Side-chain replacements in a nanobody directed at bacterial UPF0235 protein BK004_02525

The site on UPF0235 protein BK004_02525 poses a problem of mixed chemistry. Its strands and adjoining loops set small nonpolar side chains among lysines, arginines and glutamates, so a binder must cover hydrophobic surface without leaving nearby charges short of partners. All structures and outcomes here are computed, and no laboratory measurement stands behind them.

Target sequence: MSQTIAVKVTPRSKENRIVGFKDGVLRVRITAPPVDGKANKALVVFLADAWGVPKSSIKIIQGETSREKVLEVPDNTPLQKGMI

Starting nanobody sequence: EVQLVESGGGLVQPGGSLRLSCAASGVTSSVAYTGWFRQAPGKGREFVATHVTYSGGSRTNYADSVKGRFTISRDNAGNSVYLQMNSLRAEDTAVYYCLFFPLGSGGWQEGPTYWGQGTQVTVSS

In silico complex, binder last:
Amino acid sequence: MSQTIAVKVTPRSKENRIVGFKDGVLRVRITAPPVDGKANKALVVFLADAWGVPKSSIKIIQGETSREKVLEVPDNTPLQKGMI
Amino acid sequence: EVQLVESGGGLVQPGGSLRLSCAASGVTSSVAYTGWFRQAPGKGREFVATHVTYSGGSRTNYADSVKGRFTISRDNAGNSVYLQMNSLRAEDTAVYYCLFFPLGSGGWQEGPTYWGQGTQVTVSS
């Protein structure tokens, strides 16, 4: 089973970082530029690694070309893991 | 201009029910993600329920503390979102906020996140 989460992505950042939840929206920084799908790929890779889930289990279901995204992730994803 | 107006809050006894409404006006873009959040005294704002609409259907998610007691719904036009709250407990006392999370414009420009002003729910024996 899966759940959905709202994410705001900041591309072209100095580091990849899960900033945290603010008002129910997960804020994530990605170093990759928002061109040719690079930021989207980097986002999925980074979150999968940070959460210990397969890359294929994380889907961007809304907001492909937007900073605002809705992701589908496994129900048991440890969303707090990897936060600083 | 987008405005979110919550209603339906109030004082209710434990075990009672309330139905919150959030009416949006001025929304001109597709809103894929809506929801309810709450803030109890001395605590941060916490997730309650979300509703996602996409071309293949819709999904809802609930915080564990409210699952089975609260139901989020949205009208077919997408301009209103509701929270049916049943079997209310003292720990549900909070200001409830609705959230509309529209997609930003292309080119990865940051878009807005819209919040209502909040409606107070007080559950007191």
């Amino acid at each position: 089973m899966s759940q959905t989460i709202a994410v705001k992505v900041t591309p072209r950042s100095k580091e990849n970082r899960i900033v945290g939840f603010k008002d129910g929206v997960l804020r994530v920084r990605i170093t990759a530029p928002p061109v040719d799908g690079k930021a989207n790929k980097a986002l999925v890779v980074f979150l999968a690694d940070a959460w210990g889930v397969p890359k294929s289990s994380i889907k961007i279901i809304q907001g492909e070309t937007s900073r605002e995204k809705v992701l589908e992730v496994p129900d048991n994803t440890p969303l707090q893991k990897g936060m600083i | 201009e987008v405005q979110l107006v919550e209603s339906g809050g109030g004082l209710v006894q434990p075990g009672g029910s309330l139905r919150l409404s959030c009416a949006a006006s001025g929304v001109t873009s597709s809103v894929a993600y809506t929801g309810w959040f709450r803030q109890a005294p001395g605590k941060g704002r916490e997730f309650v329920a979300t509703h996602v609409t996409y071309s293949g259907g819709s999904r809802t998610n609930y915080a564990d503390s409210v699952k089975g007691r609260f139901t989020i719904s949205r009208d077919n036009a997408g301009n209103s979102v509701y929270l049916q709250m049943n079997s209310l407990r003292a720990e549900d006392t909070a200001v409830y906020y609705c959230l509309f999370f529209p997609l930003g414009s292309g080119g990865w420009q940051e878009g807005p996140t819209y919040w209502g002003q909040g409606t107070q729910v007080t559950v007191s024996s």

Numbering is sequential along each chain rather than by an antibody scheme. Replacements are always in the binder, and each variant is made from and compared with the running best, initially the starting design.

(1) If the binder undergoes Y54L+G111I, its complex with the target is predicted to form more readily. In CDR3, I111 keeps the glycine's backbone hydrogen bonds to target K8 and E68 and adds packing against E68, plausibly covering that side chain's nonpolar stem. In CDR2, L54 retains the tyrosine's contact with target Q62 but not I61. Binder F101, L103 and E110 gain packing, while W108 loses contact with target N40 and a backbone hydrogen bond to T65. Both replacements carry forward.

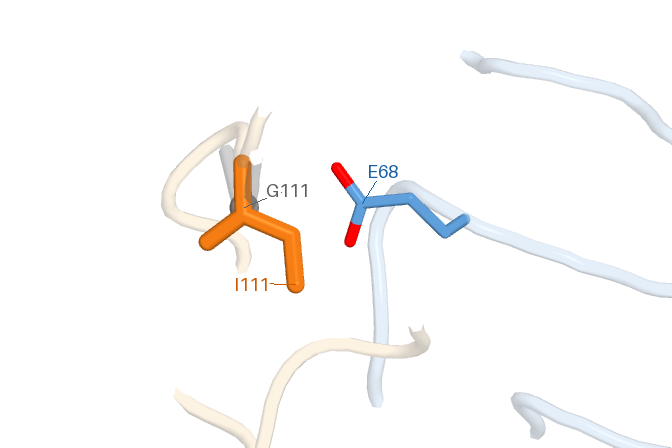
Binder G111I beside target E68, with the old side chain in gray, the new one in orange and target residues in blue. The close-ups each come from a single predicted structure, whose polar contacts are dashed; the text follows the consensus of the predictions, so the two can differ.

(2) For A32G+R59K, the affinity prediction is an improvement over the running best. CDR1 position 32 only grazes target Q62 as either residue. In CDR2, K59 preserves the arginine's salt bridge with target E72 and also lies against T4 and E72. The slimmer cation may fit these strands better, although its effect cannot be separated from that of A32G. Both replacements are kept.

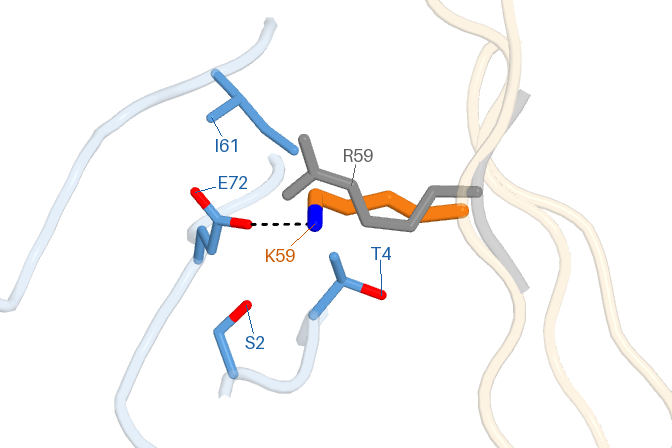
Binder R59K with target S2, T4, I61 and E72.

(3) Y33G+E110D is computed to be a strongly affinity-reducing change. The variant cannot be placed reliably on the target, so only the old contacts are informative. Y33 in CDR1 covers target T4, I5, A6 and V70, and E110 in CDR3 forms salt bridges with target K8, R27 and R67. Glycine removes the cover, and aspartate may be too short to reach across the basic cluster. Either could be responsible, and neither is kept.

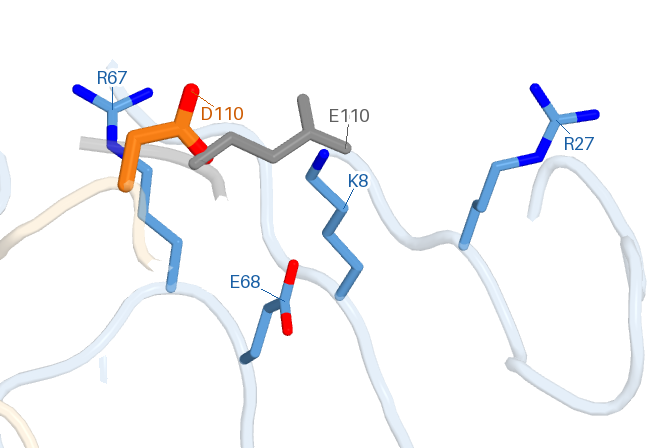
Binder E110D with target K8, R27, R67 and E68.

(4) With I111L+P112L in CDR3, the complex is expected to form less readily. L111 makes the same backbone hydrogen bonds to target K8 and E68 and still rests against E68, while position 112 remains marginal to K8. The contacts do not explain the decline; losing the conformational restraint of a β-branched residue and a proline is one possibility. The running best stands.

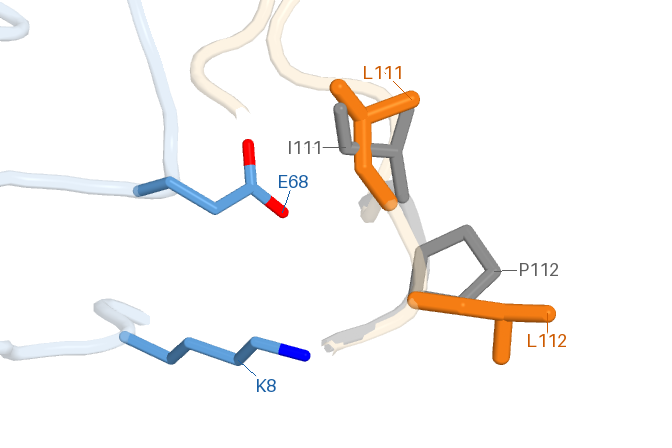
Binder I111L and P112L with target K8 and E68.

(5) Y33L+L99M gives a predicted gain in affinity over the running best. L33 touches only target V70, whereas the tyrosine also reaches T4, I5 and A6. At the base of CDR3, M99 gives up the leucine's faint contact with target D23. The shrinking contacts do not account for the gain, but the aromatic ring at 33 appears dispensable, at least alongside M99. This variant becomes the running best.

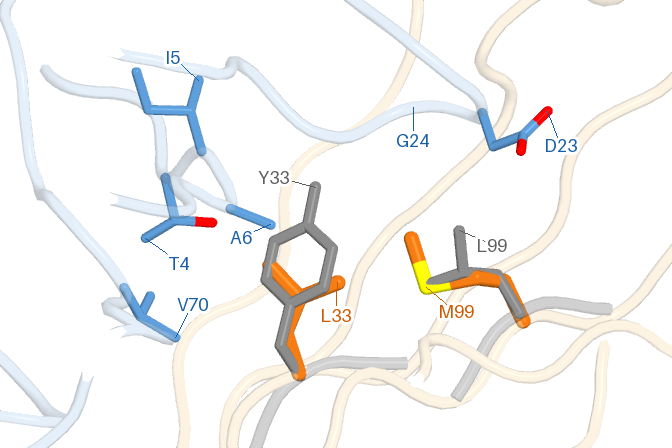
Binder Y33L and L99M with target T4, I5, A6, D23, G24 and V70.

(6) G32N+W108Y is modelled as a change that greatly reduces affinity. N32 settles against target Q62, which the glycine only brushes. In CDR3, W108 lies among target V9, P11, P34, A39, T65, S66, R67 and K69. Tyrosine adds a hydrogen bond to K69 but loses V9 and A39, suggesting that a polar bond is a poor exchange for the indole's nonpolar reach. N32 may also contribute, and both are discarded.

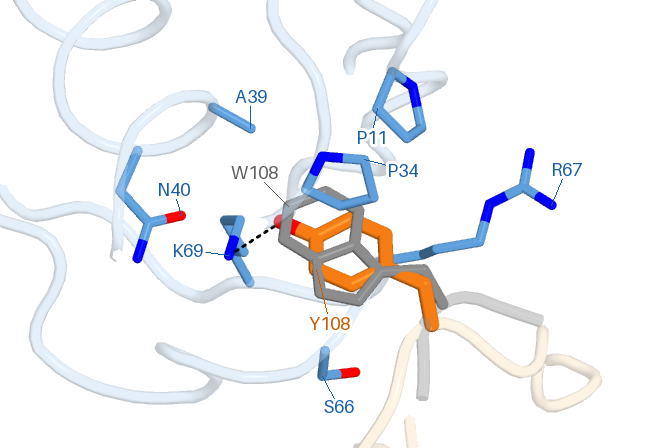
Binder W108Y with target P11, P34, A39, N40, S66, R67 and K69.

(7) If CDR3 receives L103K+G106F, the complex is predicted to form far less readily. L103 lies across target Q62, G63 and E68, whereas lysine scarcely reaches Q62 and makes no salt bridge with E68. F106 gains packing on target T65 and binder L54 regains target I61, but binder G104 loses its hydrogen bond to target S66, and V52 leaves target T4 and V70. The added charge or bulk may shift the binder; neither replacement is retained.

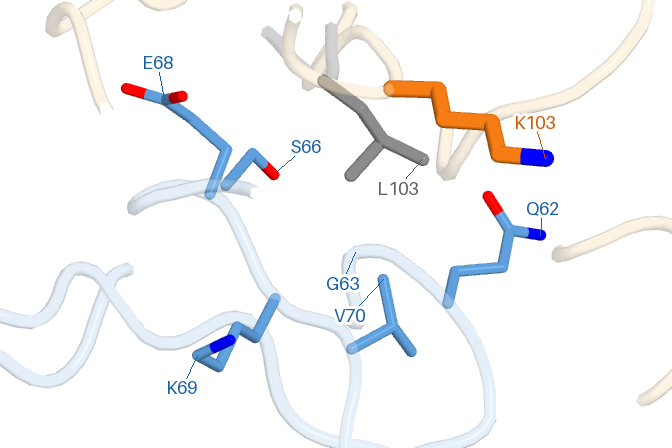
Binder L103K with target Q62, G63, S66, E68, K69 and V70.

(8) The affinity forecast for G32L+F101M is a large decline. F101 in CDR3 spans target A6, K8, V25, E68 and V70, and methionine loses K8 and V70. L32 newly presses against target Q62, E68, K69 and V70, while binder L103 loses target Q62 and E68 and V52 loses T4. A flexible thioether probably covers the strands less well than a flat ring, and L32 may crowd its neighbors. The running best is unchanged.

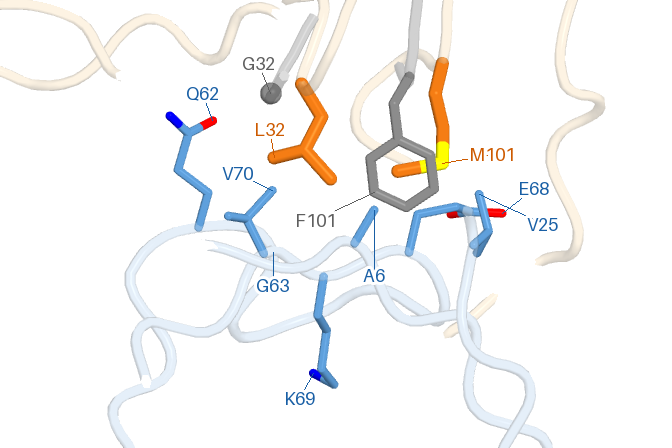
Binder F101M and G32L with target A6, V25, Q62, G63, E68, K69 and V70.

(9) G107A+P112S, both in CDR3, is predicted to be affinity-reducing. G107 skims target T65, S66 and R67, and alanine skims only T65. Serine loses the proline's slight contact with target K8. Such marginal contacts explain little, so the cost may lie in loop shape, to which glycine contributes unusual backbone angles and proline rigidity. Neither replacement is adopted.

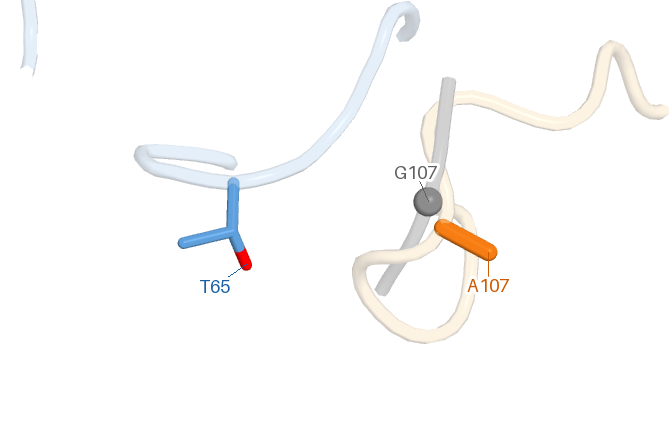
Binder G107A beside target T65.

(10) After G104R+I111V in CDR3, the complex is expected to form less readily. The G104 backbone hydrogen-bonds to target S66 and E68; arginine keeps only the S66 bond and forms no salt bridge. V111 reproduces the isoleucine's contacts with target K8 and E68. Binder G106 gains a hydrogen bond to target T65, and V52 trades target T4 for Q62. The loop may be rearranging around the arginine, although the smaller valine could also matter. Both are dropped.

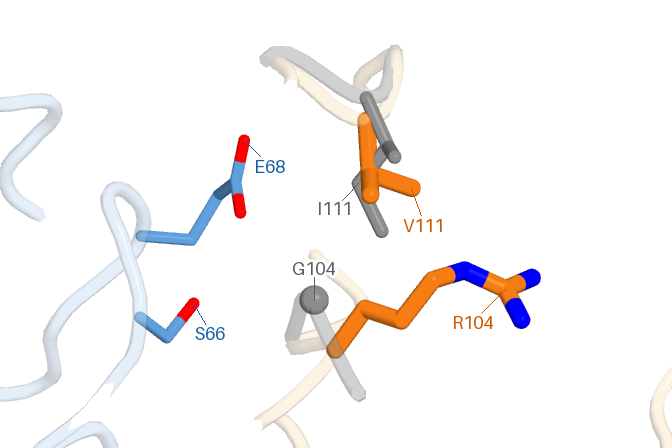
Binder I111V and G104R with target S66 and E68.

(11) For F101M+Q109G, computed affinity falls far below the running best. No dependable binding geometry emerges. Q109 has only glancing contact with target R67 and E68, so the removal of the F101 ring is the more obvious suspect, though glycine could also loosen CDR3. The variant is set aside.

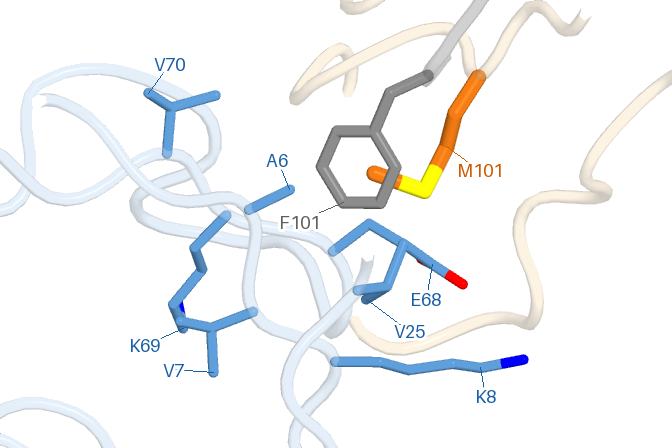
Binder F101M with target A6, V7, K8, V25, E68, K69 and V70.

(12) T53G+F101A is predicted to reduce affinity sharply. The position of the binder is again uncertain. Alanine is too small to span target A6, V25 and V70 as F101 does. T53 in CDR2 hydrogen-bonds to target Q62 through its backbone, which glycine could still do, though with less conformational restraint. Neither replacement is kept.

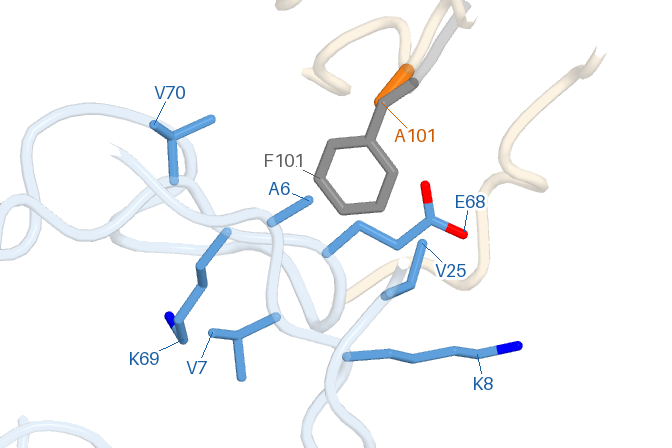
Binder F101A with target A6, V7, K8, V25, E68, K69 and V70.

(13) With F101A+G104K, the complex is computed to form much less readily. No reliable arrangement is found. The variant removes the ring and puts a long cation where the glycine backbone meets target S66 and E68, so it may disturb packing and hydrogen bonding together. The running best stands.

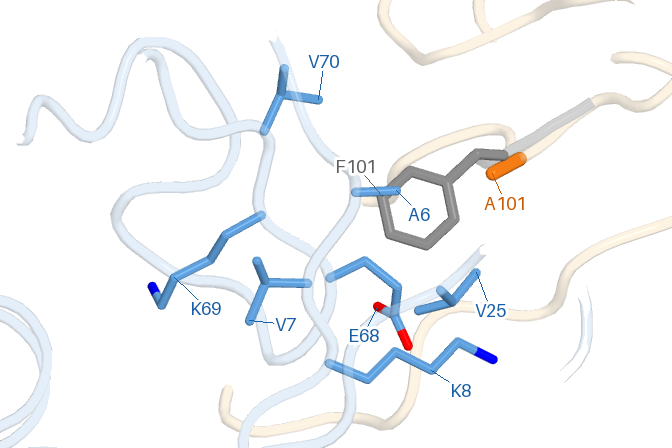
Binder F101A, with the variant laid onto the earlier design's pose, beside target A6, V7, K8, V25, E68, K69 and V70.

(14) L33Y+F101M brings a large decline in predicted affinity. Y33 adds target A6 to the leucine's V70 contact, while M101 again loses target K8 and V70. Since Y33 is compatible with the earlier running bests, methionine is the likelier main cause, and a ring at 33 does not appear to substitute for one at 101. Both are discarded.

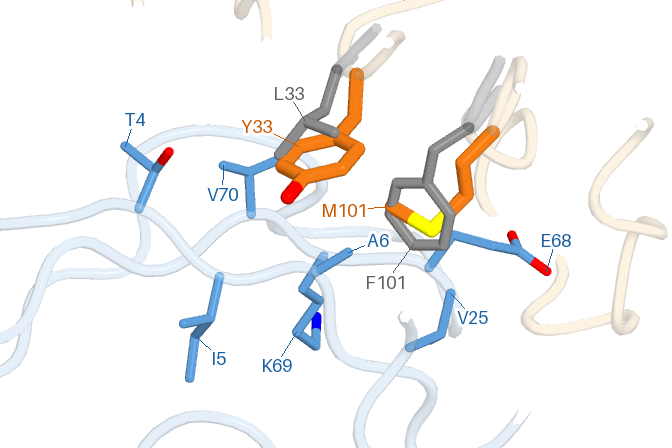
Binder F101M and L33Y with target T4, I5, A6, V25, E68, K69 and V70.

(15) V52Y+F101Y is expected to be strongly affinity-reducing. The variant has no trustworthy placement. V52 in CDR2 sits against target T4 and V70, where tyrosine may be too bulky. Y101 preserves the ring but may bring a hydroxyl into nonpolar surroundings. The two effects cannot be distinguished, and neither replacement carries forward.

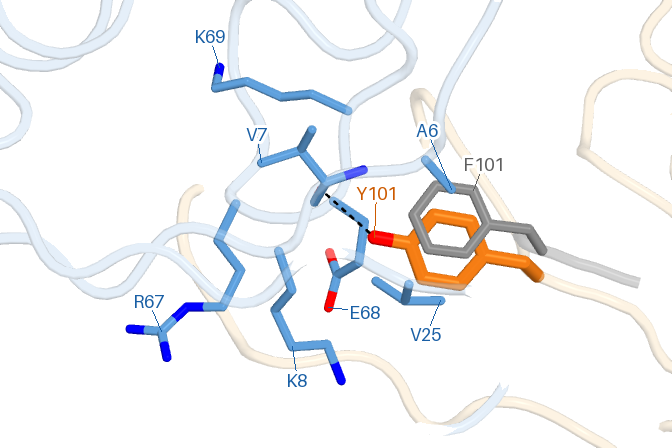
Binder F101Y with target A6, V7, K8, V25, R67, E68 and K69.

(16) If the binder undergoes L33Y+F101L, the complex is predicted to form far less readily. Y33 again reaches target A6 and V70, but L101 retains only E68. Binder G104 loses its hydrogen bond to target E68, and E110 loses its packing on target K8 and its salt bridge with R27. This suggests that the F101 ring also helps position the rest of CDR3. The variant is not retained.

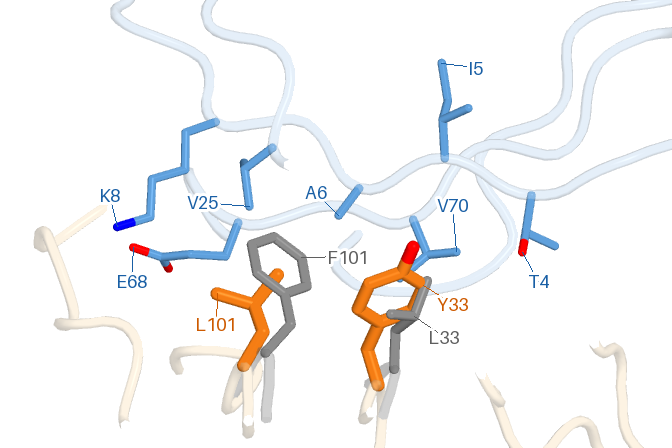
Binder F101L and L33Y with target T4, I5, A6, K8, V25, E68 and V70.

The best design overall is variant 5, carrying A32G+Y33L+Y54L+R59K+L99M+G111I. Its interface is confidently modelled, and its predicted binding is far better than that of the starting design.

Final sequence: EVQLVESGGGLVQPGGSLRLSCAASGVTSSVGLTGWFRQAPGKGREFVATHVTLSGGSKTNYADSVKGRFTISRDNAGNSVYLQMNSLRAEDTAVYYCMFFPLGSGGWQEIPTYWGQGTQVTVSS

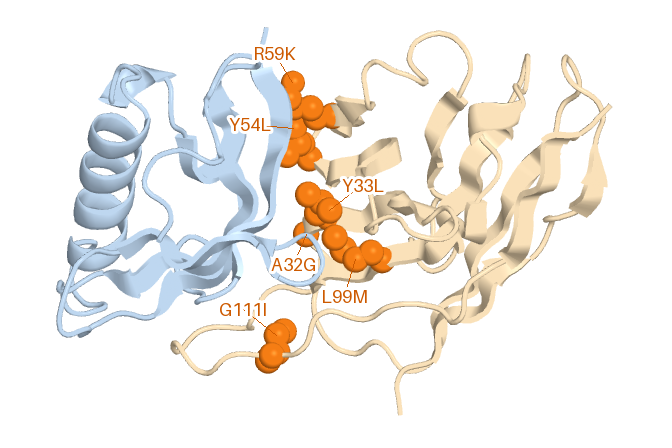
The final complex, with the target in pale blue, the binder in pale orange and side chains that differ from the start as orange spheres.

The predictions favor an interface carried by CDR3, although paired replacements make every single-position preference an inference. Binder position 101 suits phenylalanine, spread over target A6, K8, V25, E68 and V70, and position 108 suits tryptophan, reaching target V9, P11, P34 and A39. Glutamate at 110 meets target K8, R27 and R67, while leucine at 103, glycine at 104 and isoleucine at 111 surround target E68 with packing and backbone hydrogen bonds.

Outside CDR3, the favored design sets aliphatic L33 and V52 against target V70, the T53 backbone against target Q62, and K59 against target E72, with framework N61 hydrogen-bonded to target T4. The predictions argue against replacing F101 or W108, shortening E110, placing cations at 103 or 104, enlarging positions 32 or 52, and giving up P112 or the CDR3 glycines at 104, 106 and 107.